# Editing a nanobody against an HxlR-type helix-turn-helix protein

The starting design was a 114-residue nanobody (VHH) that sat against a helical face of a bacterial HTH hxlR-type domain-containing protein. Every structure and outcome here came from computation, and none from experiment.

Target: MVIQPPKTYSCAFTFTLDKISGKWKSLVLWYLSNGTLRYSELRKHLAPITQKMLTQTLRELEADALIVRTVYPVVPPKVEYSLTPSAQKLVPIFHMLQEWGIEVGGELGVITACGLKK

Starting nanobody: QVQLVESGGGLVQAEGSLRLSCLVSGDISSIYAAGWYRQAPGKQREFVARIYSNGLIEYADSVRGRFTISKDNSKKTLYLQMGSLQPEDTAVYYCRLLSDRIYWGQGTQVTVSS

Co-folded model of the target and the binder:
Amino acid sequence: MVIQPPKTYSCAFTFTLDKISGKWKSLVLWYLSNGTLRYSELRKHLAPITQKMLTQTLRELEADALIVRTVYPVVPPKVEYSLTPSAQKLVPIFHMLQEWGIEVGGELGVITACGLKK
Amino acid sequence: QVQLVESGGGLVQAEGSLRLSCLVSGDISSIYAAGWYRQAPGKQREFVARIYSNGLIEYADSVRGRFTISKDNSKKTLYLQMGSLQPEDTAVYYCRLLSDRIYWGQGTQVTVSS
């Protein structure tokens, strides 16, 4: 049996960037760090993201085993997204990034809100 | 307005225990992390323990195994159970929340006599 070798990376940081870099991937993971969300809740938080871009972003994150999509067979159908155990390990890192943003962005006076929209 | 009020500090003999509480009041949005810091006389404020929104917990190496952080969301209270206290643990202990901004409590004094 021939098994193709997995993709390799010259640096662990490059691996990390390949999995989470980009505006939409990082933001999806950020909002899911506070708990499970439905598709419509993610789209609301990520406005003005298009439905096409959000759907593609979620597919890529699921393919990389960073999120879990859960479908409940109710009427109407309920679909939820949550972080995988491996992605949960990123939560402290995202909060360190947030702390940097609070300090630097706060000093510049450009921070308006960071949280779930109601 | 958000306020953090620490309590439970005091004087304790070495090897004793204390439990600190931090009551969160006010209308606060999402809490991403909650923790404890301390400042000994003449020293910079240092990290003690933290719990993240996903339940992950971190401790400073100096307190690991002796201190336990926990929270009670229904009471809006963060706790620090401190055991096996040593004179080096003497400090003002501060509660800290990471939310829309960083919030600090006023601090509570812990004094450990030898």

Numbering is sequential along each chain and follows no antibody scheme.

In CDR1, Y32 lay against target W30, H95 and Q98, with a backbone hydrogen bond to H95. In CDR2, Y52 covered target P92 and H95, S53 hydrogen-bonded to target S33 and N34, N54 engaged target Q88 and V91, and L56 rested on target P92. In CDR3, R96 formed a salt bridge with target E99, L98 lay across target H95, Q98 and E99, the S99 backbone bonded to target Q98, and I102 met the target's own I102.

Each round edited the incumbent, the best design so far, and was compared with it.

## Round 1: L56Q + L98D

The L56Q + L98D variant showed reduced predicted binding, and no reliable pose emerged. Both edits swapped a leucine that covered target surface for a polar side chain. Position 56 had rested on the nonpolar ring of target P92, while an aspartate at 98 would face target E99 and plausibly repel it.

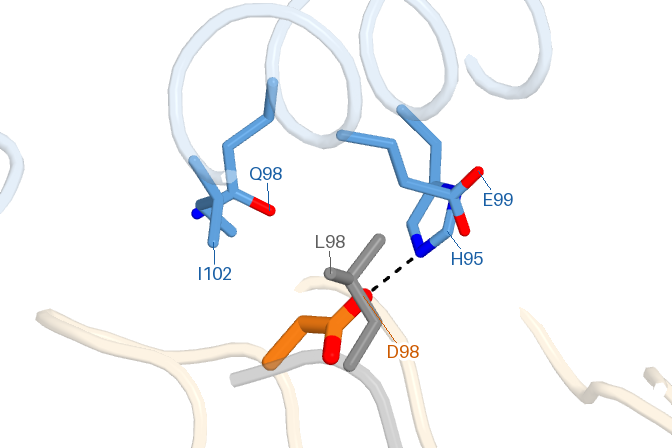
L98D beside target H95, Q98, E99 and I102, with the old side chain gray, the new one orange and the target's residues blue. Only one of the repeated predictions is pictured each time, with dashes for its possible hydrogen bonds; some don't hold up in repeat predictions, and the text doesn't count them.

## Round 2: I31L + S53Y + E58N + R101L

After I31L + S53Y + E58N + R101L, the predicted affinity was lower, and the binder's placement became uncertain. Binder I31, E58 and R101 had only grazed the target. S53Y removed the small hydroxyl side chain that had bonded to target S33 and N34, a possible cost, though four simultaneous edits left the cause open.

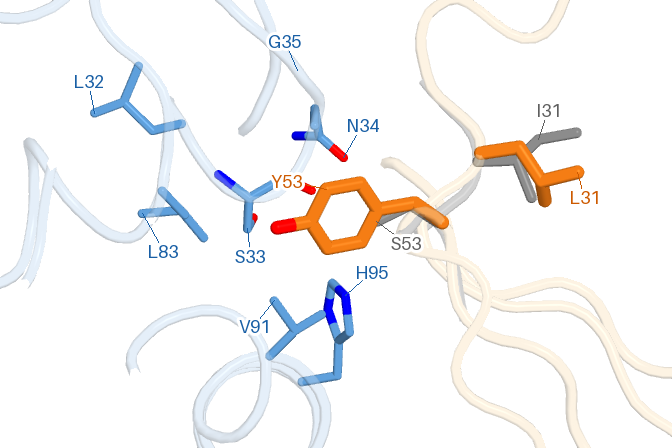
S53Y and I31L, overlaid on the earlier pose, near target S33, N34, V91 and H95.

## Round 3: Y52R + N54S

The predicted affinity class for Y52R + N54S was compromised, with no dependable model of the complex. Arginine replaced the flat ring that had covered target P92 and H95, and serine may have been too short to reproduce the bonds from binder N54 to target Q88.

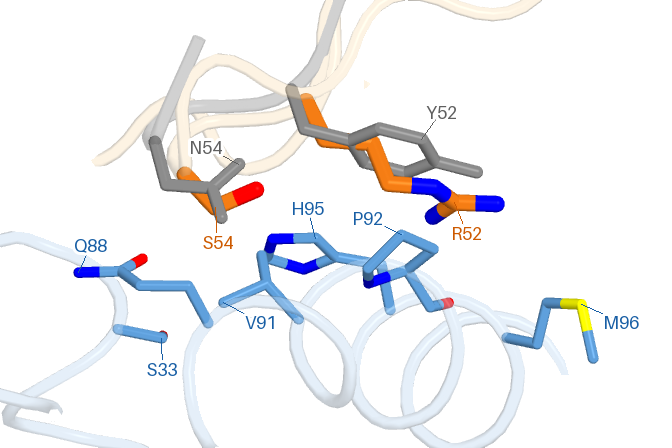
Y52R and N54S, overlaid on the earlier pose, near target Q88, V91, P92 and H95.

## Round 4: S30T + L98V

If tested, S30T + L98V would be expected to come out ahead of the incumbent, and both edits were carried forward. Binder S30 had brushed target L116, whereas T30 made no lasting contact. The shorter V98 kept only target E99 among the leucine's partners.

Elsewhere, binder N54 gave up target V91 and the Q88 backbone to lie against target S33 and N34. Binder L56 gained target V91, and Y32 stopped packing against target H95. The loops may have settled more comfortably, but the contacts did not clearly explain the gain.

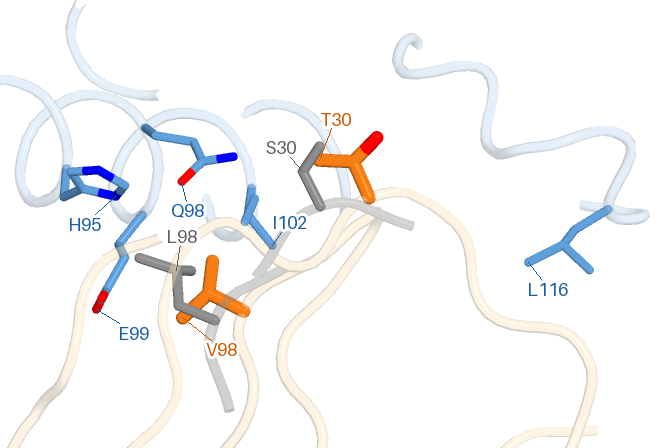
L98V and S30T near target H95, Q98, E99 and L116.

## Round 5: S29V + S53W + D100E

Applied to this binder, S29V + S53W + D100E was predicted to be strongly detrimental, and it yielded no trustworthy pose. Binder S29 had no stable partner, and D100 only skimmed target I102 and L116. S53 had hydrogen-bonded to target N34, and a bulky indole in its place may not have fitted with the neighboring loops as they then stood.

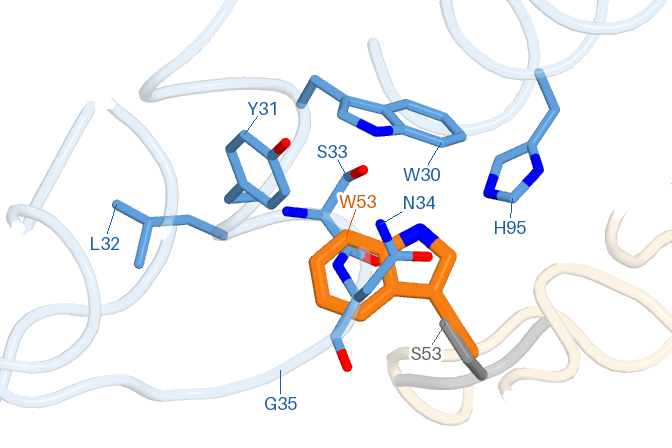
S53W, overlaid on the earlier pose, near target W30, S33, N34 and H95.

## Round 6: S29V + L56I

The S29V + L56I substitutions sharply reduced predicted affinity and left the binding mode unresolved. Binder position 29 had been free of the target, while L56 lay on target V91 and P92. Both new residues branch close to the backbone, which can alter loop shape, but the contacts gave little reason for so large a drop.

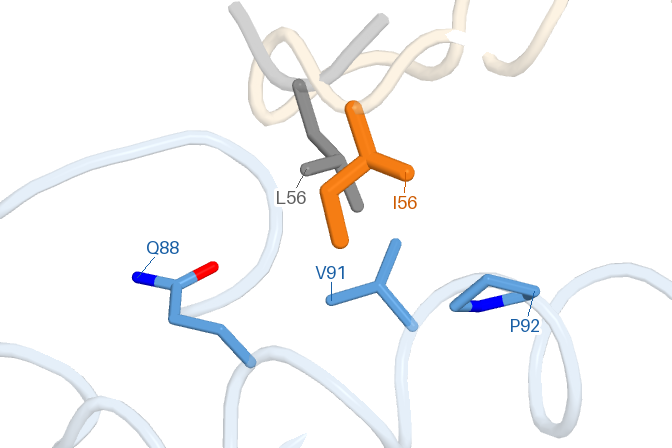
L56I near target Q88, V91 and P92.

## Round 7: Y52R + D100I

The Y52R + D100I variant showed greatly reduced predicted binding, without a credible pose. Binder Y52 now covered target V91, P92 and H95, a largely nonpolar patch that seemed a poor home for arginine's charge. D100I also removed a charge at the rim, near target I102 and L116, so the blame could not be divided.

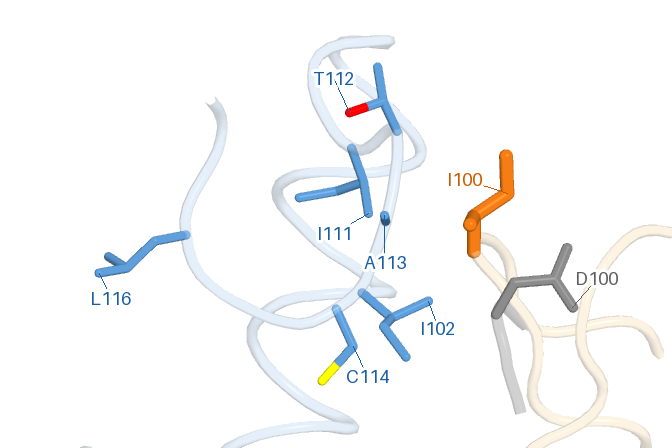
D100I near target I102, C114 and L116.

## Round 8: I31N + S53W + R96K

After I31N + S53W + R96K, the predicted affinity was higher, and this variant became the incumbent. The pose shifted. Binder I31 had made no lasting contact, but N31 lay against target W30 and N34, hydrogen-bonded to target S33 and the W30 backbone, and reached target Q98 through its own backbone.

Where the serine had held only target N34, W53 spread across target W30, S33, N34, V91, F94 and H95 and hydrogen-bonded to S33. An indole suits such a site, offering both a broad nonpolar face and an NH donor. K96 preserved the salt bridge to target E99.

Binder Y32 let go of target W30, N34 and Q98, while A33 gained target H95 and N54 recovered target V91 and the Q88 backbone. Given round 5, the tryptophan's value probably depended on the edits around it.

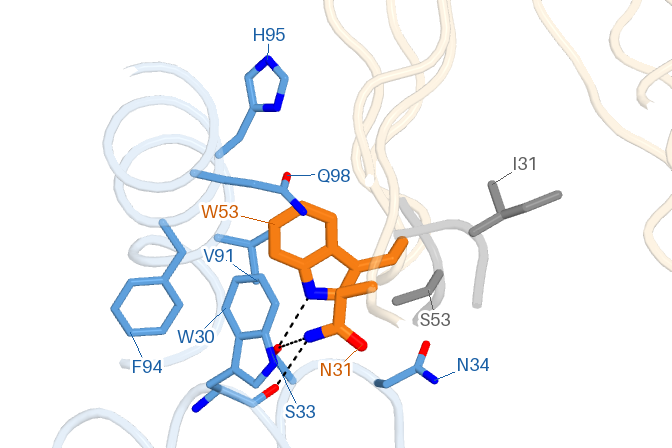
S53W and I31N among target W30, S33, N34, V91, F94, H95 and Q98.

## Round 9: N31S + E58W + R101T + I102Y

The predicted affinity class for N31S + E58W + R101T + I102Y was severely compromised, and no firm pose was found. Serine lacks the amide that binder N31 had brought to target W30, S33 and N34, and tyrosine enlarged the aliphatic contact with target I102. Either could have hurt, as could the edits at the peripheral binder positions 58 and 101.

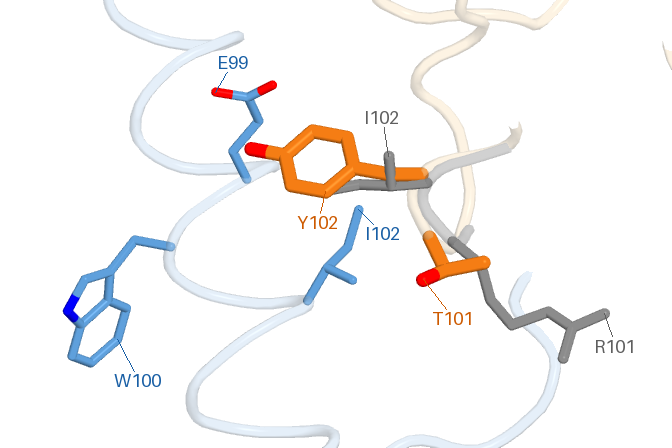
I102Y and R101T, overlaid on the earlier pose, near target E99, W100 and I102.

## Round 10: N54V + V98T

If tested, N54V + V98T would be expected to fall far behind the incumbent. Valine could not keep the hydrogen bonds from binder N54 to target Q88, and it left target V91 for S33. T98 gained a hydrogen bond to target E99 but lost target H95, which V98 had come to touch.

Binder I102 picked up target E99, while N31 lost its hold on target W30 and Q98. The new contacts apparently did not repay the losses in CDR1 and CDR2.

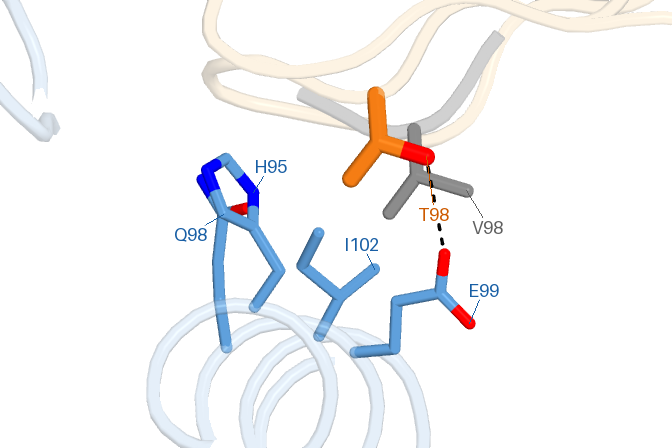
V98T beside target H95, Q98, E99 and I102.

## Round 11: N31D + Y52F

Applied to this binder, N31D + Y52F was predicted to be detrimental. F52 kept the tyrosine's contacts with target V91, P92 and H95. D31, however, lost the hydrogen bonds to target W30, S33 and Q98 and merely lay against target N34 and L116. That made N31D the likelier cause, since aspartate has asparagine's shape but cannot donate a side-chain hydrogen bond to a backbone carbonyl.

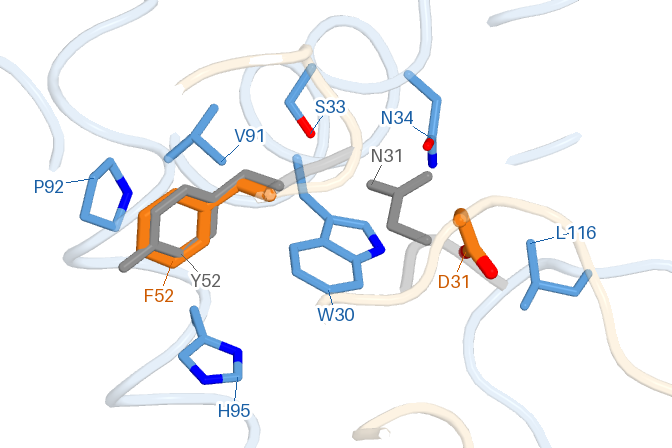
N31D and Y52F near target W30, S33, N34, V91, P92 and H95.

## Round 12: E58W + R101D

The E58W + R101D substitutions greatly reduced predicted affinity, and the complex could not be modelled with confidence. Binder E58 had only brushed target P92, and R101 target I102, so lost contacts did not explain it. Added bulk beside CDR2, or a new acid near the helix carrying target E99, may have interfered.

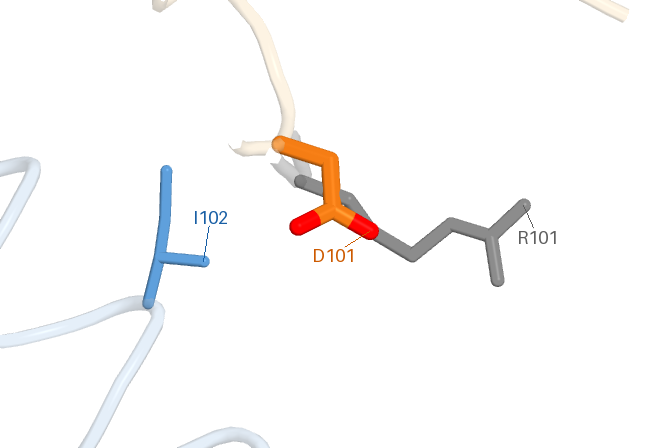
R101D near target I102.

## Round 13: T30V + Y52A + I102R

The T30V + Y52A + I102R variant showed much weaker predicted binding and no settled pose. Alanine removed the ring over target V91, P92 and H95, and arginine put a charge against target I102, so both probably cost nonpolar packing. T30V altered a residue that had only skimmed target W30, Q98 and C114.

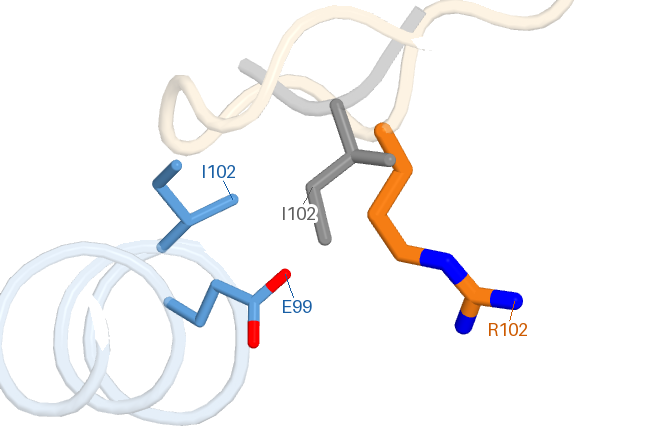
I102R, overlaid on the earlier pose, near target E99 and I102.

## Round 14: Y52K + S99I + D100L

After Y52K + S99I + D100L, the predicted affinity was far lower, with no convincing placement of the binder. Lysine, like arginine and alanine before it, offered no ring for target V91, P92 and H95. The two bulky CDR3 edits may also have disturbed the backbone bond from binder position 99 to target Q98, although D100 itself had hardly any contact.

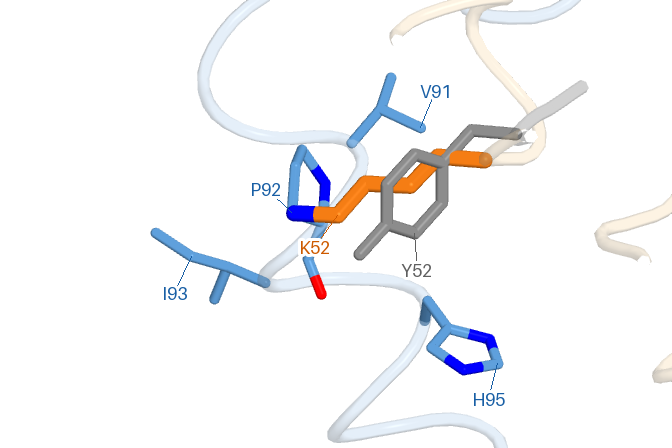
Y52K, overlaid on the earlier pose, near target V91, P92 and H95.

## Round 15: T30I + W53S

The predicted affinity class for T30I + W53S was compromised. Binder I30 found target Y31 and N34, and S53 hydrogen-bonded to target H95 and the S33 backbone. Binder N54 added a backbone bond to target S33, and D100 reached target L116.

Against that, the indole's broad packing disappeared, binder Y52 lost target V91, and V98 lost target H95. The result suggested that, in this design, filling the space between the helices was worth more than the added polar contacts.

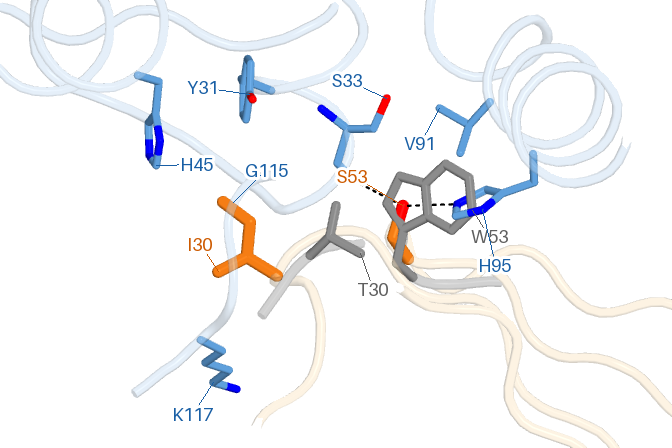
W53S and T30I near target Y31, S33, V91 and H95.

## Round 16: S29V + Y32A + L56I + D100E

If tested, S29V + Y32A + L56I + D100E would be expected to finish ahead of the incumbent, and all four edits were kept. Binder S29 had grazed target C114 and G115, whereas V29 formed a backbone-to-backbone hydrogen bond with target L116. I56 stayed on target P92, and E100 lightly touched target C114 as well as I102.

Binder Y32 had been idle since the pose shifted, so trimming it cost no stable contact and may have let CDR1 settle. S29V, L56I and D100E had all appeared in losing variants in rounds 5 or 6, suggesting that their effects depended on context.

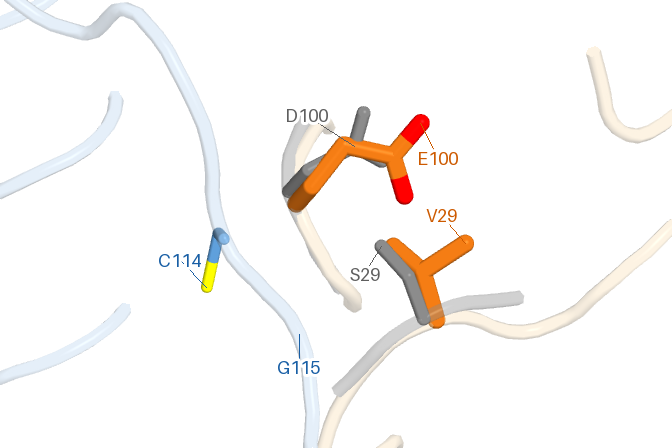
S29V and D100E near target C114 and G115.

## Round 17: E100I + R101L

Applied to this binder, E100I + R101L was predicted to be highly detrimental, and the pose became unreliable. Both binder residues had only skirted target I102, with E100 also near target C114. Replacing two largely exposed charges with hydrophobic side chains may have unsettled CDR3, but their sparse contacts could not account for the drop.

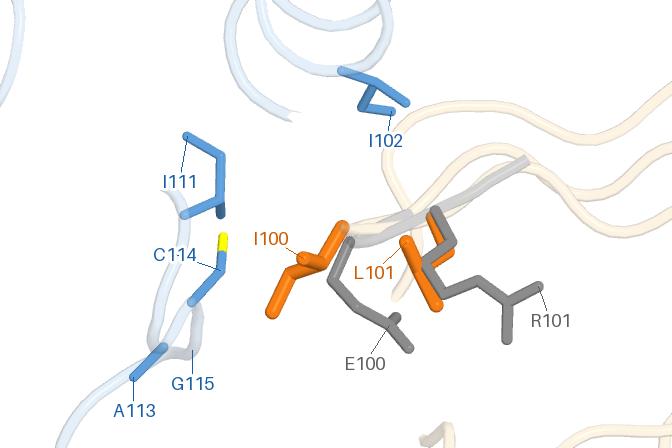
E100I and R101L, overlaid on the earlier pose, near target I102, A113 and C114.

## Round 18: T30S + V98L + E100D

The T30S + V98L + E100D substitutions, all reversions to starting residues, greatly reduced predicted affinity. Binder position 30 left target C114 for a hydrogen bond to target N34 and contact with L116. L98 touched the same target residues as the valine, and D100 remained peripheral.

Elsewhere, binder N31 lost its bond to target Q98, R50 lost target H95, and W53 lost target W30. The longer leucine may have nudged the interface apart, though no variant isolated it.

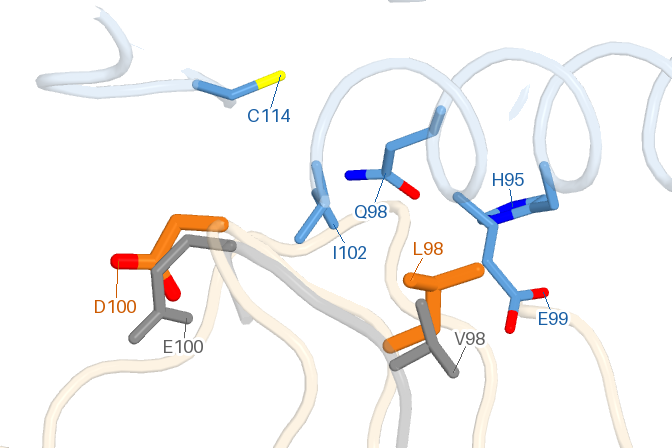
V98L and E100D near target H95, Q98, E99, I102 and C114.

## The final design and what the target wants

The best design came from round 16 and carried S29V + S30T + I31N + Y32A + S53W + L56I + R96K + L98V + D100E. Its predicted binding was far better than the start's, and its interface was modelled with confidence.

Final nanobody: QVQLVESGGGLVQAEGSLRLSCLVSGDIVTNAAAGWYRQAPGKQREFVARIYWNGIIEYADSVRGRFTISKDNSKKTLYLQMGSLQPEDTAVYYCKLVSERIYWGQGTQVTVSS

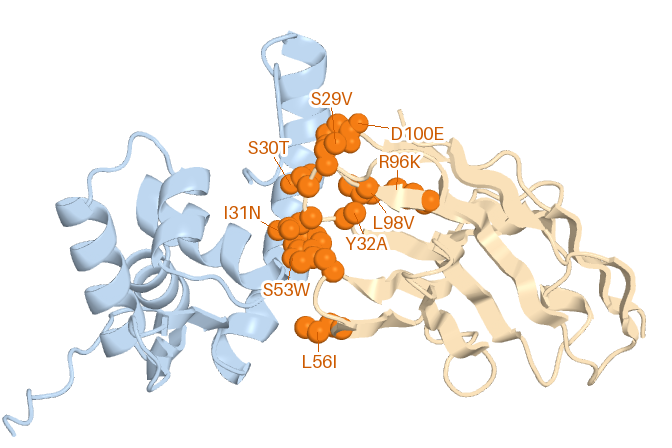
The whole final complex, with the target pale blue, the binder pale orange and the side chains that differ from the start as orange spheres.

The predictions favored a large aromatic at binder position 53, bridging target W30, S33 and N34 on one side and V91, F94 and H95 on the other, with a neutral amide at 31 supplying hydrogen bonds beside it. In the rest of CDR2, they favored a ring at 52 over target V91, P92 and H95, asparagine at 54 for target Q88, and an aliphatic residue at 56 on target P92.

In CDR3, they favored a positive charge at 96 for target E99, a compact valine at 98, a backbone bond from 99 to target Q98, and isoleucine at 102 against target I102. At the edge, binder V29 and T30 held the target's C114 to L116 loop.

The predictions argued against charged or tiny residues at binder position 52, acids at 31 or 98, hydrophobic residues at 100, and losing the arginine at 101 despite its minimal contact. Every edit was tried in company, and several appeared in both winners and losers, so these preferences apply best to this pose and these neighbors.